# Side-chain substitutions in a minibinder for the molybdopterin synthase sulfur carrier subunit

A phenylalanine ring stands on a strand of the bacterial molybdopterin synthase sulfur carrier subunit, amid aliphatic, polar and basic side chains. This surface was the target of a helical minibinder of 93 residues.

Target sequence: MEITVKLFAMFRVGRFAAGTYKYREGITPADIAGELKIPEREVGIVLVNSRHAKLDHRLFEGDTLSLFPLVGGG

Starting binder sequence: LLYAILKDLVESPEPDETFEQTVKSLLKAVIGGGENPRRFARNFVAIYAALLRRLPNVRRIRKVGEIALAVARRQSPRVHRALLRSFREWRAQ

Structure prediction before any mutation:
Amino acid sequence: MEITVKLFAMFRVGRFAAGTYKYREGITPADIAGELKIPEREVGIVLVNSRHAKLDHRLFEGDTLSLFPLVGGG
Amino acid sequence: LLYAILKDLVESPEPDETFEQTVKSLLKAVIGGGENPRRFARNFVAIYAALLRRLPNVRRIRKVGEIALAVARRQSPRVHRALLRSFREWRAQ
């Protein structure tokens, strides 16, 4: 199952800005963040296909996942 | 943080439609999050001005501002008024 993963701000450092990767069926944004060693508490916004989703949202073939860090007051 | 995220989005190779939807989704999450509306608005306009100084894609930057006003108008009247005030003050400089 192929998922496109996009990372923003400091999540890119030492990693990548965007890439398409193969994952097992039923993988979630939380699972992918874990593989990338991004602590769940640091994930502020999750988008799947440009729409808000939860960290436990089930991903499907061809989905685009975007992970944004916590956005404080500015 | 917000500056870095918006810079990444303005510079992204995504089609304009995807860019606009992503910015909209991001700003829906940020606007009206309980913080002081006036402080948020001043910071947002400072970010907007910094993007204009640093990046060539003025069209996308302008779209970010338009989306912020549209989102605020629908979900936070206080942030919307503060943004209008902060943009007006910025232009007067």
């Amino acid at each position: 199952m192929e998922i496109t993963v996009k990372l923003f701000a400091m999540f890119r450092v030492g990693r990548f800005a965007a890439g398409t990767y193969k994952y097992r069926e039923g993988i979630t944004p939380a699972d992918i963040a874990g593989e990338l060693k991004i602590p769940e508490r640091e994930v502020g916004i999750v988008l799947v296909n440009s729409r808000h989703a939860k960290l436990d949202h089930r991903l499907f073939e061809g989905d685009t996942l975007s992970l944004f860090p916590l956005v404080g007051g500015g | 943080l917000l500056y870095a995220i918006l810079k990444d989005l303005v510079e992204s190779p995504e089609p304009d439609e995807t860019f606009e939807q992503t910015v909209k989704s991001l700003l829906k999450a940020v606007i009206g999050g309980g913080e002081n509306p006036r402080r948020f608005a001043r910071n947002f306009v400072a970010i907007y001005a910094a993007l204009l100084r640093r990046l060539p894609n003025v069209r996308r930057i302008r779209k970010v501002g338009e989306i912020a006003l549209a989102v605020a108008r629908r979900q936070s009247p206080r942030v919307h008024r503060a943004l209008l005030r902060s943009f007006r003050e910025w232009r007067a400089q």

All structures and outcomes described here were predicted by computation, and none was measured at the bench. Each step made one substitution in the running best, and it was carried forward only if the variant ranked higher.

## Step 1: N43Y

The binder's Asn43, in helix 3, had no lasting contact with the target. The bottom line on N43Y was that predicted binding was essentially unaffected. Tyrosine also failed to engage the target, which probably explains why the added ring mattered so little.

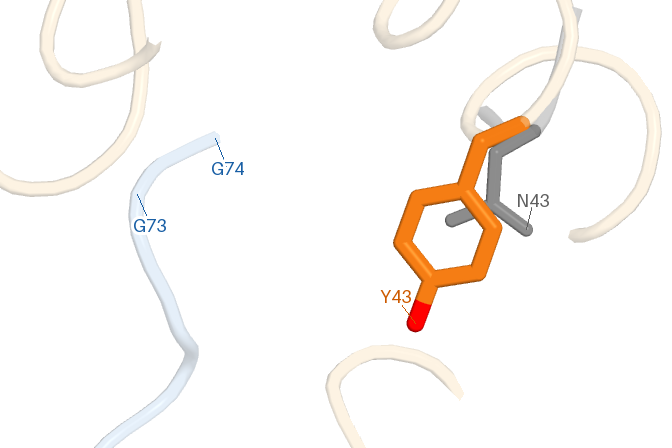
N43Y is shown with target Gly73 and Gly74, with the old side chain gray, the new one orange and target residues blue. These views use one predicted model apiece and draw its polar contacts as dashes; a bond that most other predictions lack is treated as absent in the text.

## Step 2: E14D

Glu14, in the loop between binder helices 1 and 2, formed a salt bridge with target Lys6. For predicted binding, E14D was highly favorable, and it was carried forward. Asp14 made the same salt bridge, so the contacts alone do not explain the gain. Aspartate is one methylene shorter and may have held the charge in place with less flexibility.

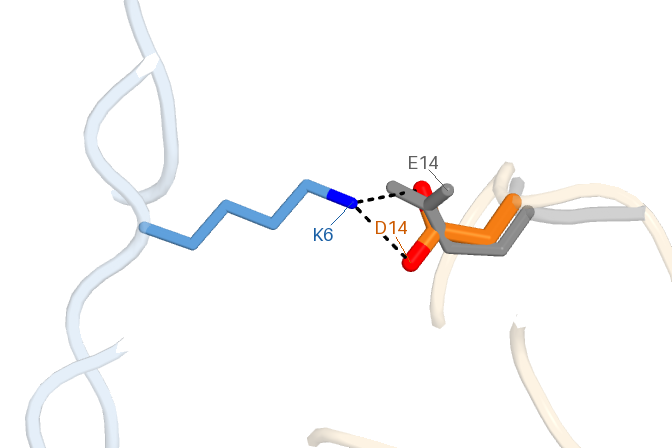
E14D is shown with target Lys6.

## Step 3: A29Q

Ala29, in binder helix 2, rested against target Ile45. With A29Q made, the binder was expected to bind about equally well. Glutamine kept that contact and also reached target His52, but the cost of ordering a flexible side chain may have offset any benefit.

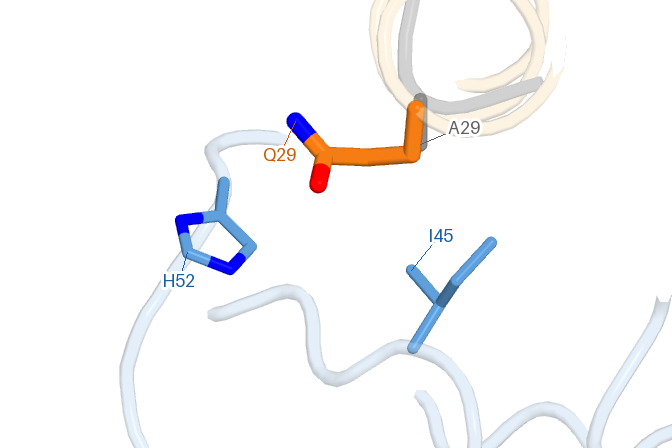
A29Q is shown with target Ile45 and His52.

## Step 4: L26V

Leu26, also in binder helix 2, lay against target Phe68. The L26V variant was a keeper, predicted to bind better, and became the running best. Valine still met Phe68. Elsewhere, binder Leu9 now reached that ring, and binder Gln21 touched and hydrogen-bonded to target Arg51. The smaller side chain may have let its neighbors settle closer to the target.

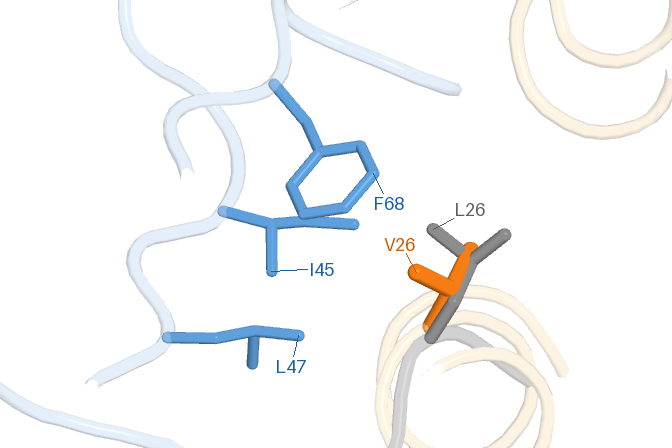
L26V is shown with target Ile45, Leu47 and Phe68.

## Step 5: L9F

Leu9, in binder helix 1, contacted target Phe8 and Phe68. The L9F variant's predicted affinity sank far below that of the running best. The new ring met both partners, but binder Leu1, Ala4 and Ile5 lost touch with target Met10, Ala9 and Pro69, respectively. Its bulk probably levered the start of the helix away from the surface.

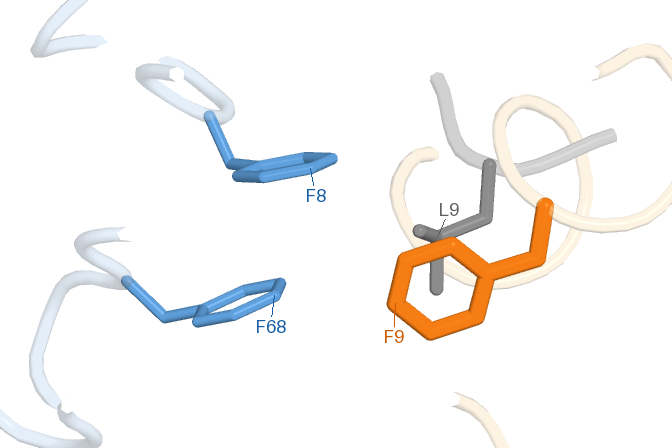
L9F is shown with target Phe8 and Phe68.

## Step 6: T22I

Thr22, in binder helix 2, hydrogen-bonded to target Ser50. The verdict on T22I was poorer predicted binding. Isoleucine leaned on target Leu47 and Ser50 but had no hydroxyl with which to keep the bond, and binder Gln21 parted from target Arg51. Nonpolar contact apparently could not replace the polar interaction.

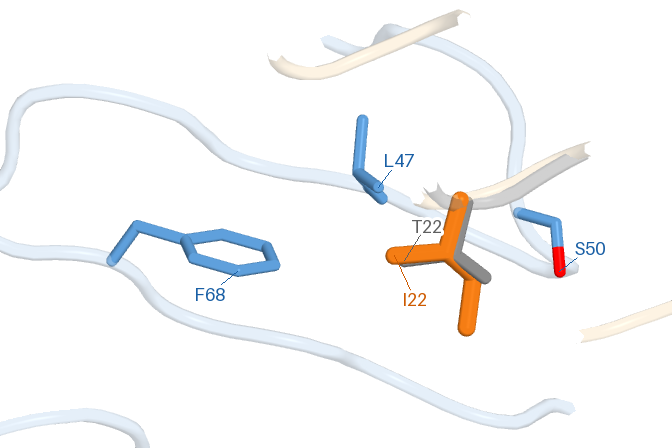
T22I is shown with target Leu47, Ser50 and Phe68.

## Step 7: T22Q

The same threonine, with its bond to target Ser50, was next replaced by glutamine. Against this target, T22Q was computed to be unfavorable. Gln22 touched target Leu47 and Ser50 but hydrogen-bonded to Ser66 instead, and binder Gln21 again left target Arg51. Together, the two variants suggest that this position suits a short side chain able to bond to Ser50, and that polarity alone is insufficient.

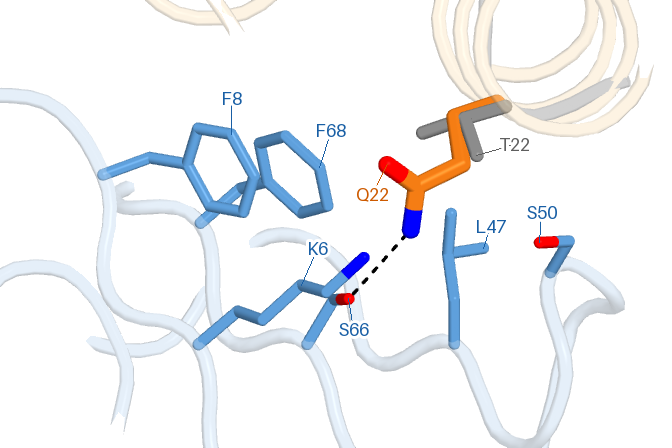
T22Q is shown with target Lys6, Phe8, Leu47, Ser50, Ser66 and Phe68.

## Step 8: D8H

Asp8, in binder helix 1, sat against target Phe8 and Arg12, forming a salt bridge with the arginine and a hydrogen bond to the backbone of target Ala9. With D8H made, the binder was predicted to bind far worse. The variant could not be placed reliably on the target, so its contacts are unknown. Histidine, larger and mostly neutral, probably could not fill the carboxylate's roles.

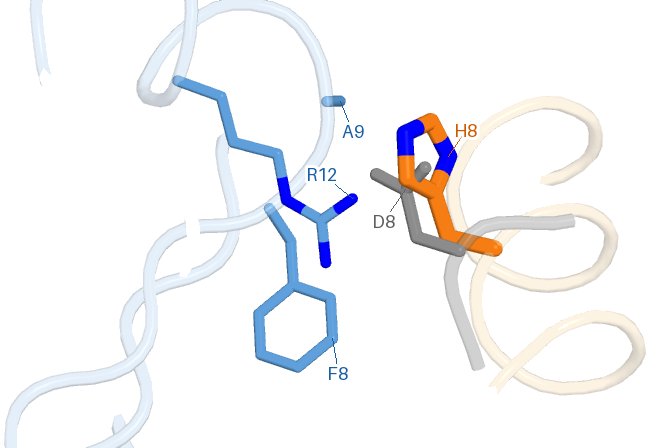
D8H is shown with target Phe8, Ala9 and Arg12.

## Step 9: L84R

Leu84 lay in binder helix 5, away from the interface. The L84R variant brought no real gain or loss in predicted binding. Arginine likewise found no partner on the target, and its charge was presumably too distant to matter.

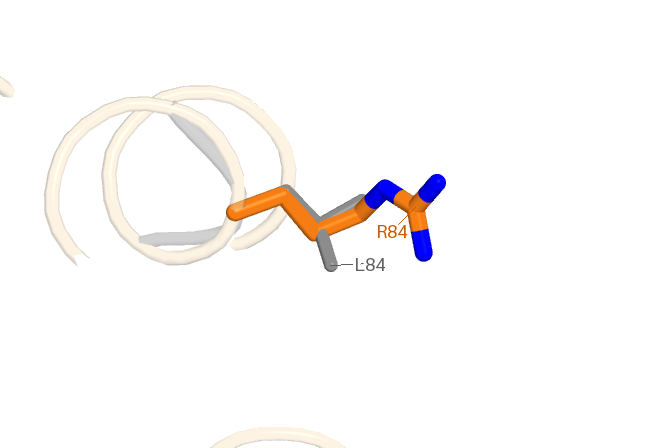
L84R is shown with no target residue near enough to draw.

## Step 10: S25H

Ser25, in binder helix 2, touched target Leu47 and hydrogen-bonded to the backbone of target Ser50, while its own backbone bonded to target His52. The S25H variant's modelled affinity fell far below that of the running best. Histidine contacted target Leu47 and Arg51, but those hydrogen bonds disappeared, as did binder Gln21's link to Arg51. The ring was probably too large for the close approach that serine allowed.

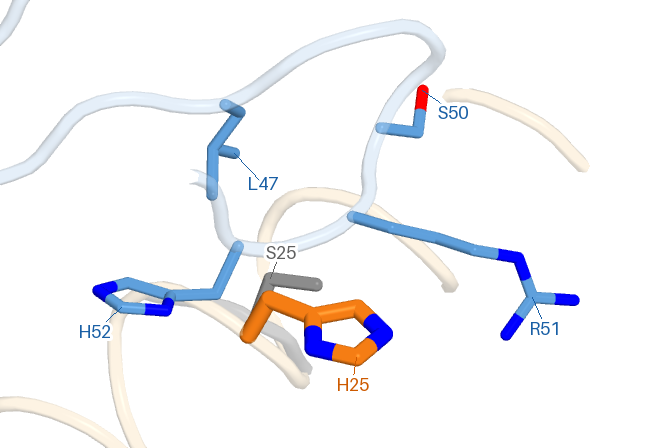
S25H is shown with target Leu47, Ser50, Arg51 and His52.

## Step 11: I5F

Ile5, in binder helix 1, nestled against target Phe68 and Pro69. On balance, I5F left predicted binding about the same. Phenylalanine kept these partners and added target Ala9 and Val71, while binder Leu2 lost its hold on Val71. The ring seems to have traded one contact for others without net benefit.

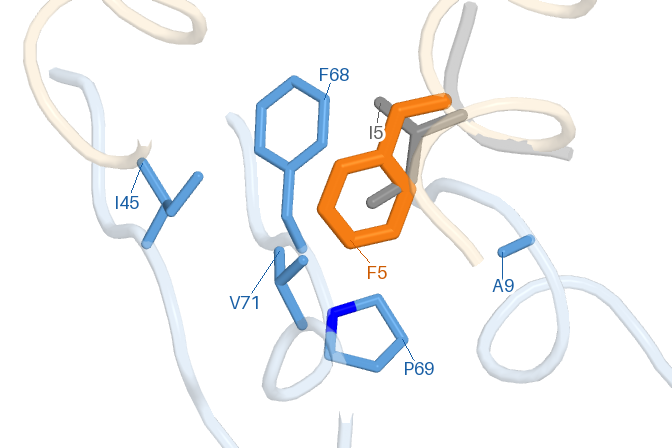
I5F is shown with target Ala9, Ile45, Phe68, Pro69 and Val71.

## Step 12: D14Y

Asp14, in the binder loop, was paired with target Lys6. In the prediction, D14Y was strongly unfavorable. No dependable bound arrangement emerged for the variant. Tyrosine is bulky and cannot form the salt bridge that both acidic residues made, which suggests that this position needs a compact negative charge.

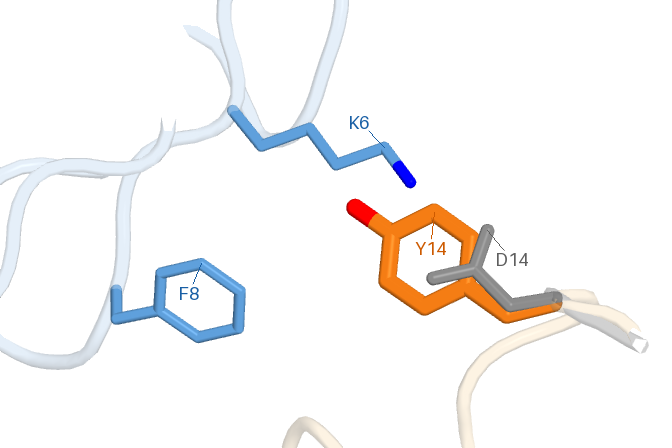
D14Y, laid onto the earlier design's pose, is shown with target Lys6 and Phe8.

## Step 13: P15S

The next binder residue, Pro15, made no persistent contact with the target. Given P15S, the binder was expected to bind about as well as before. Serine also stayed out of the interface. Binder Leu9 slipped off target Phe68 and binder Gln21 no longer lay against target Arg51, apparently at little cost.

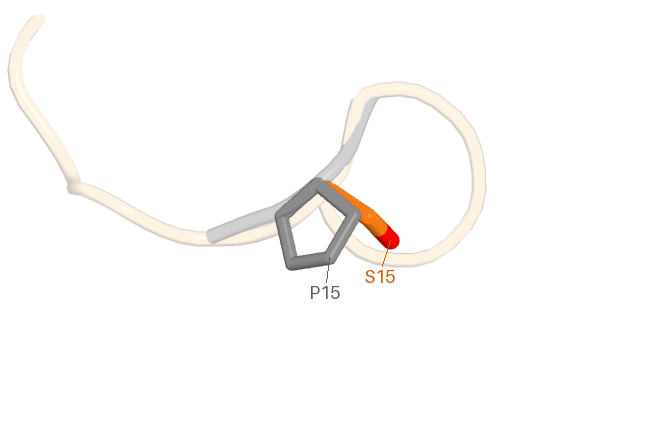
P15S is shown with no target residue close enough to include.

## Step 14: L1Q

In the running best, the binder's N-terminal Leu1 lay against target Met10 and Pro69. The L1Q variant was one to keep, with better predicted binding, and became the running best. Gln1 only grazed target Leu70, and binder Gln21 lost its contact and hydrogen bond with target Arg51, so the contacts do not account for the gain. A polar residue may simply suit an exposed chain end. The result also cautions against blaming the earlier declines at positions 22 and 25 on the loss of Arg51.

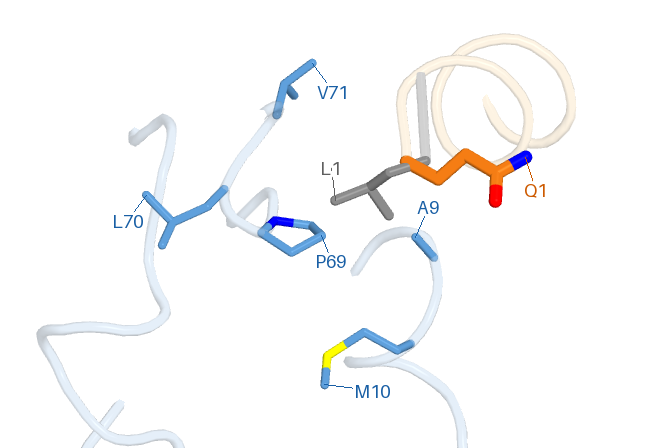
L1Q is shown with target Ala9, Met10, Pro69, Leu70 and Val71.

## Step 15: L2V

Leu2, in binder helix 1, touched target Val71. The L2V variant's computed affinity stayed roughly level with that of the running best. Valine preserved the contact, although binder Val26 lost one it had by then acquired with target Ile45. Either aliphatic residue seemed adequate beside Val71.

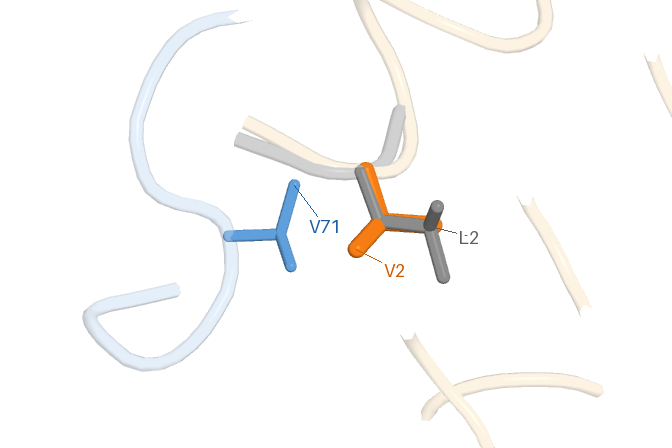
L2V is shown with target Val71.

## Step 16: A4W

Ala4, in binder helix 1, met target Ala9. The bottom line on A4W was little change in predicted binding. Tryptophan reached only the same alanine, so most of its ring probably faced solvent.

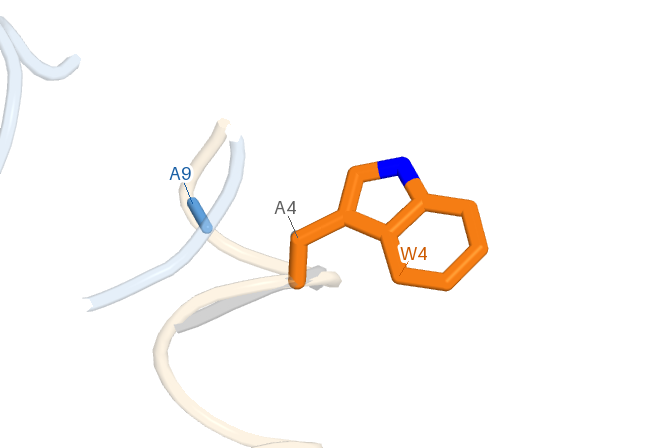
A4W is shown with target Ala9.

## Step 17: K28V

Lys28, in binder helix 2, just brushed target His52. K28V had no appreciable effect on modelled binding. Valine made fuller contact with the histidine, but this peripheral interaction apparently added little.

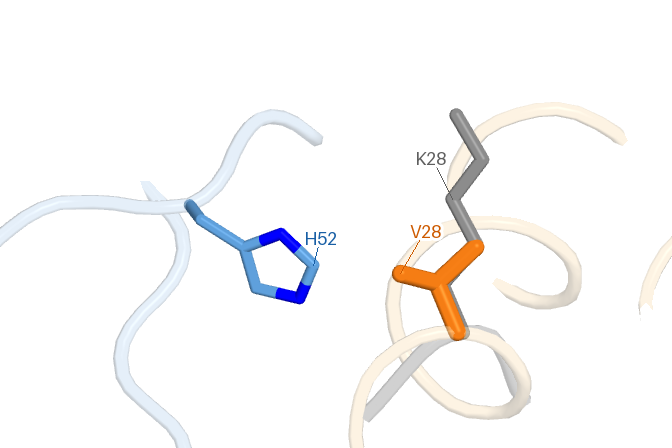
K28V is shown with target His52.

## E14D + L26V + L1Q

The best design overall carried E14D + L26V + L1Q. It ranked far above the starting binder, and its interface was predicted with confidence.

Final binder sequence: QLYAILKDLVESPDPDETFEQTVKSVLKAVIGGGENPRRFARNFVAIYAALLRRLPNVRRIRKVGEIALAVARRQSPRVHRALLRSFREWRAQ

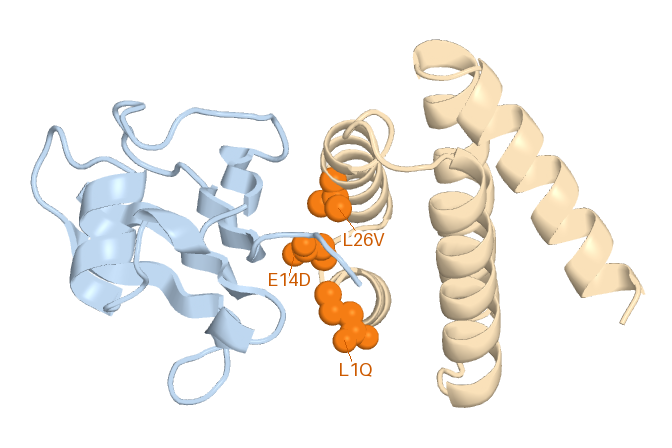
The final complex is shown with the target pale blue, the binder pale orange and the side chains that differ from the start as orange spheres.

## What the target wants from a binder

The predictions favor two helices laid over a hydrophobic patch, with short polar side chains at its borders. Binder Asp8 pairs with target Arg12, and binder Asp14 with target Lys6, where aspartate was much preferred to glutamate. Small hydroxyl-bearing residues, Thr22 and Ser25, suit the target loop around Ser50.

Over the patch, the predictions favor aliphatic residues of moderate size: binder Leu9 against target Phe8 and Phe68, and binder Val26 against target Ile45 and Phe68. Binder Leu2, Ile5, Ala29 and the unvaried Val30 complete this face, and glutamine is preferred to leucine at position 1. Larger residues at binder positions 4, 5 and 29 were tolerated without gain, as were the substitutions at 2, 15, 28, 43 and 84. The changes to avoid, by these predictions, are replacing either aspartate with an aromatic residue, giving up the hydrogen bond from position 22 to target Ser50, and crowding position 9 or 25 with a ring.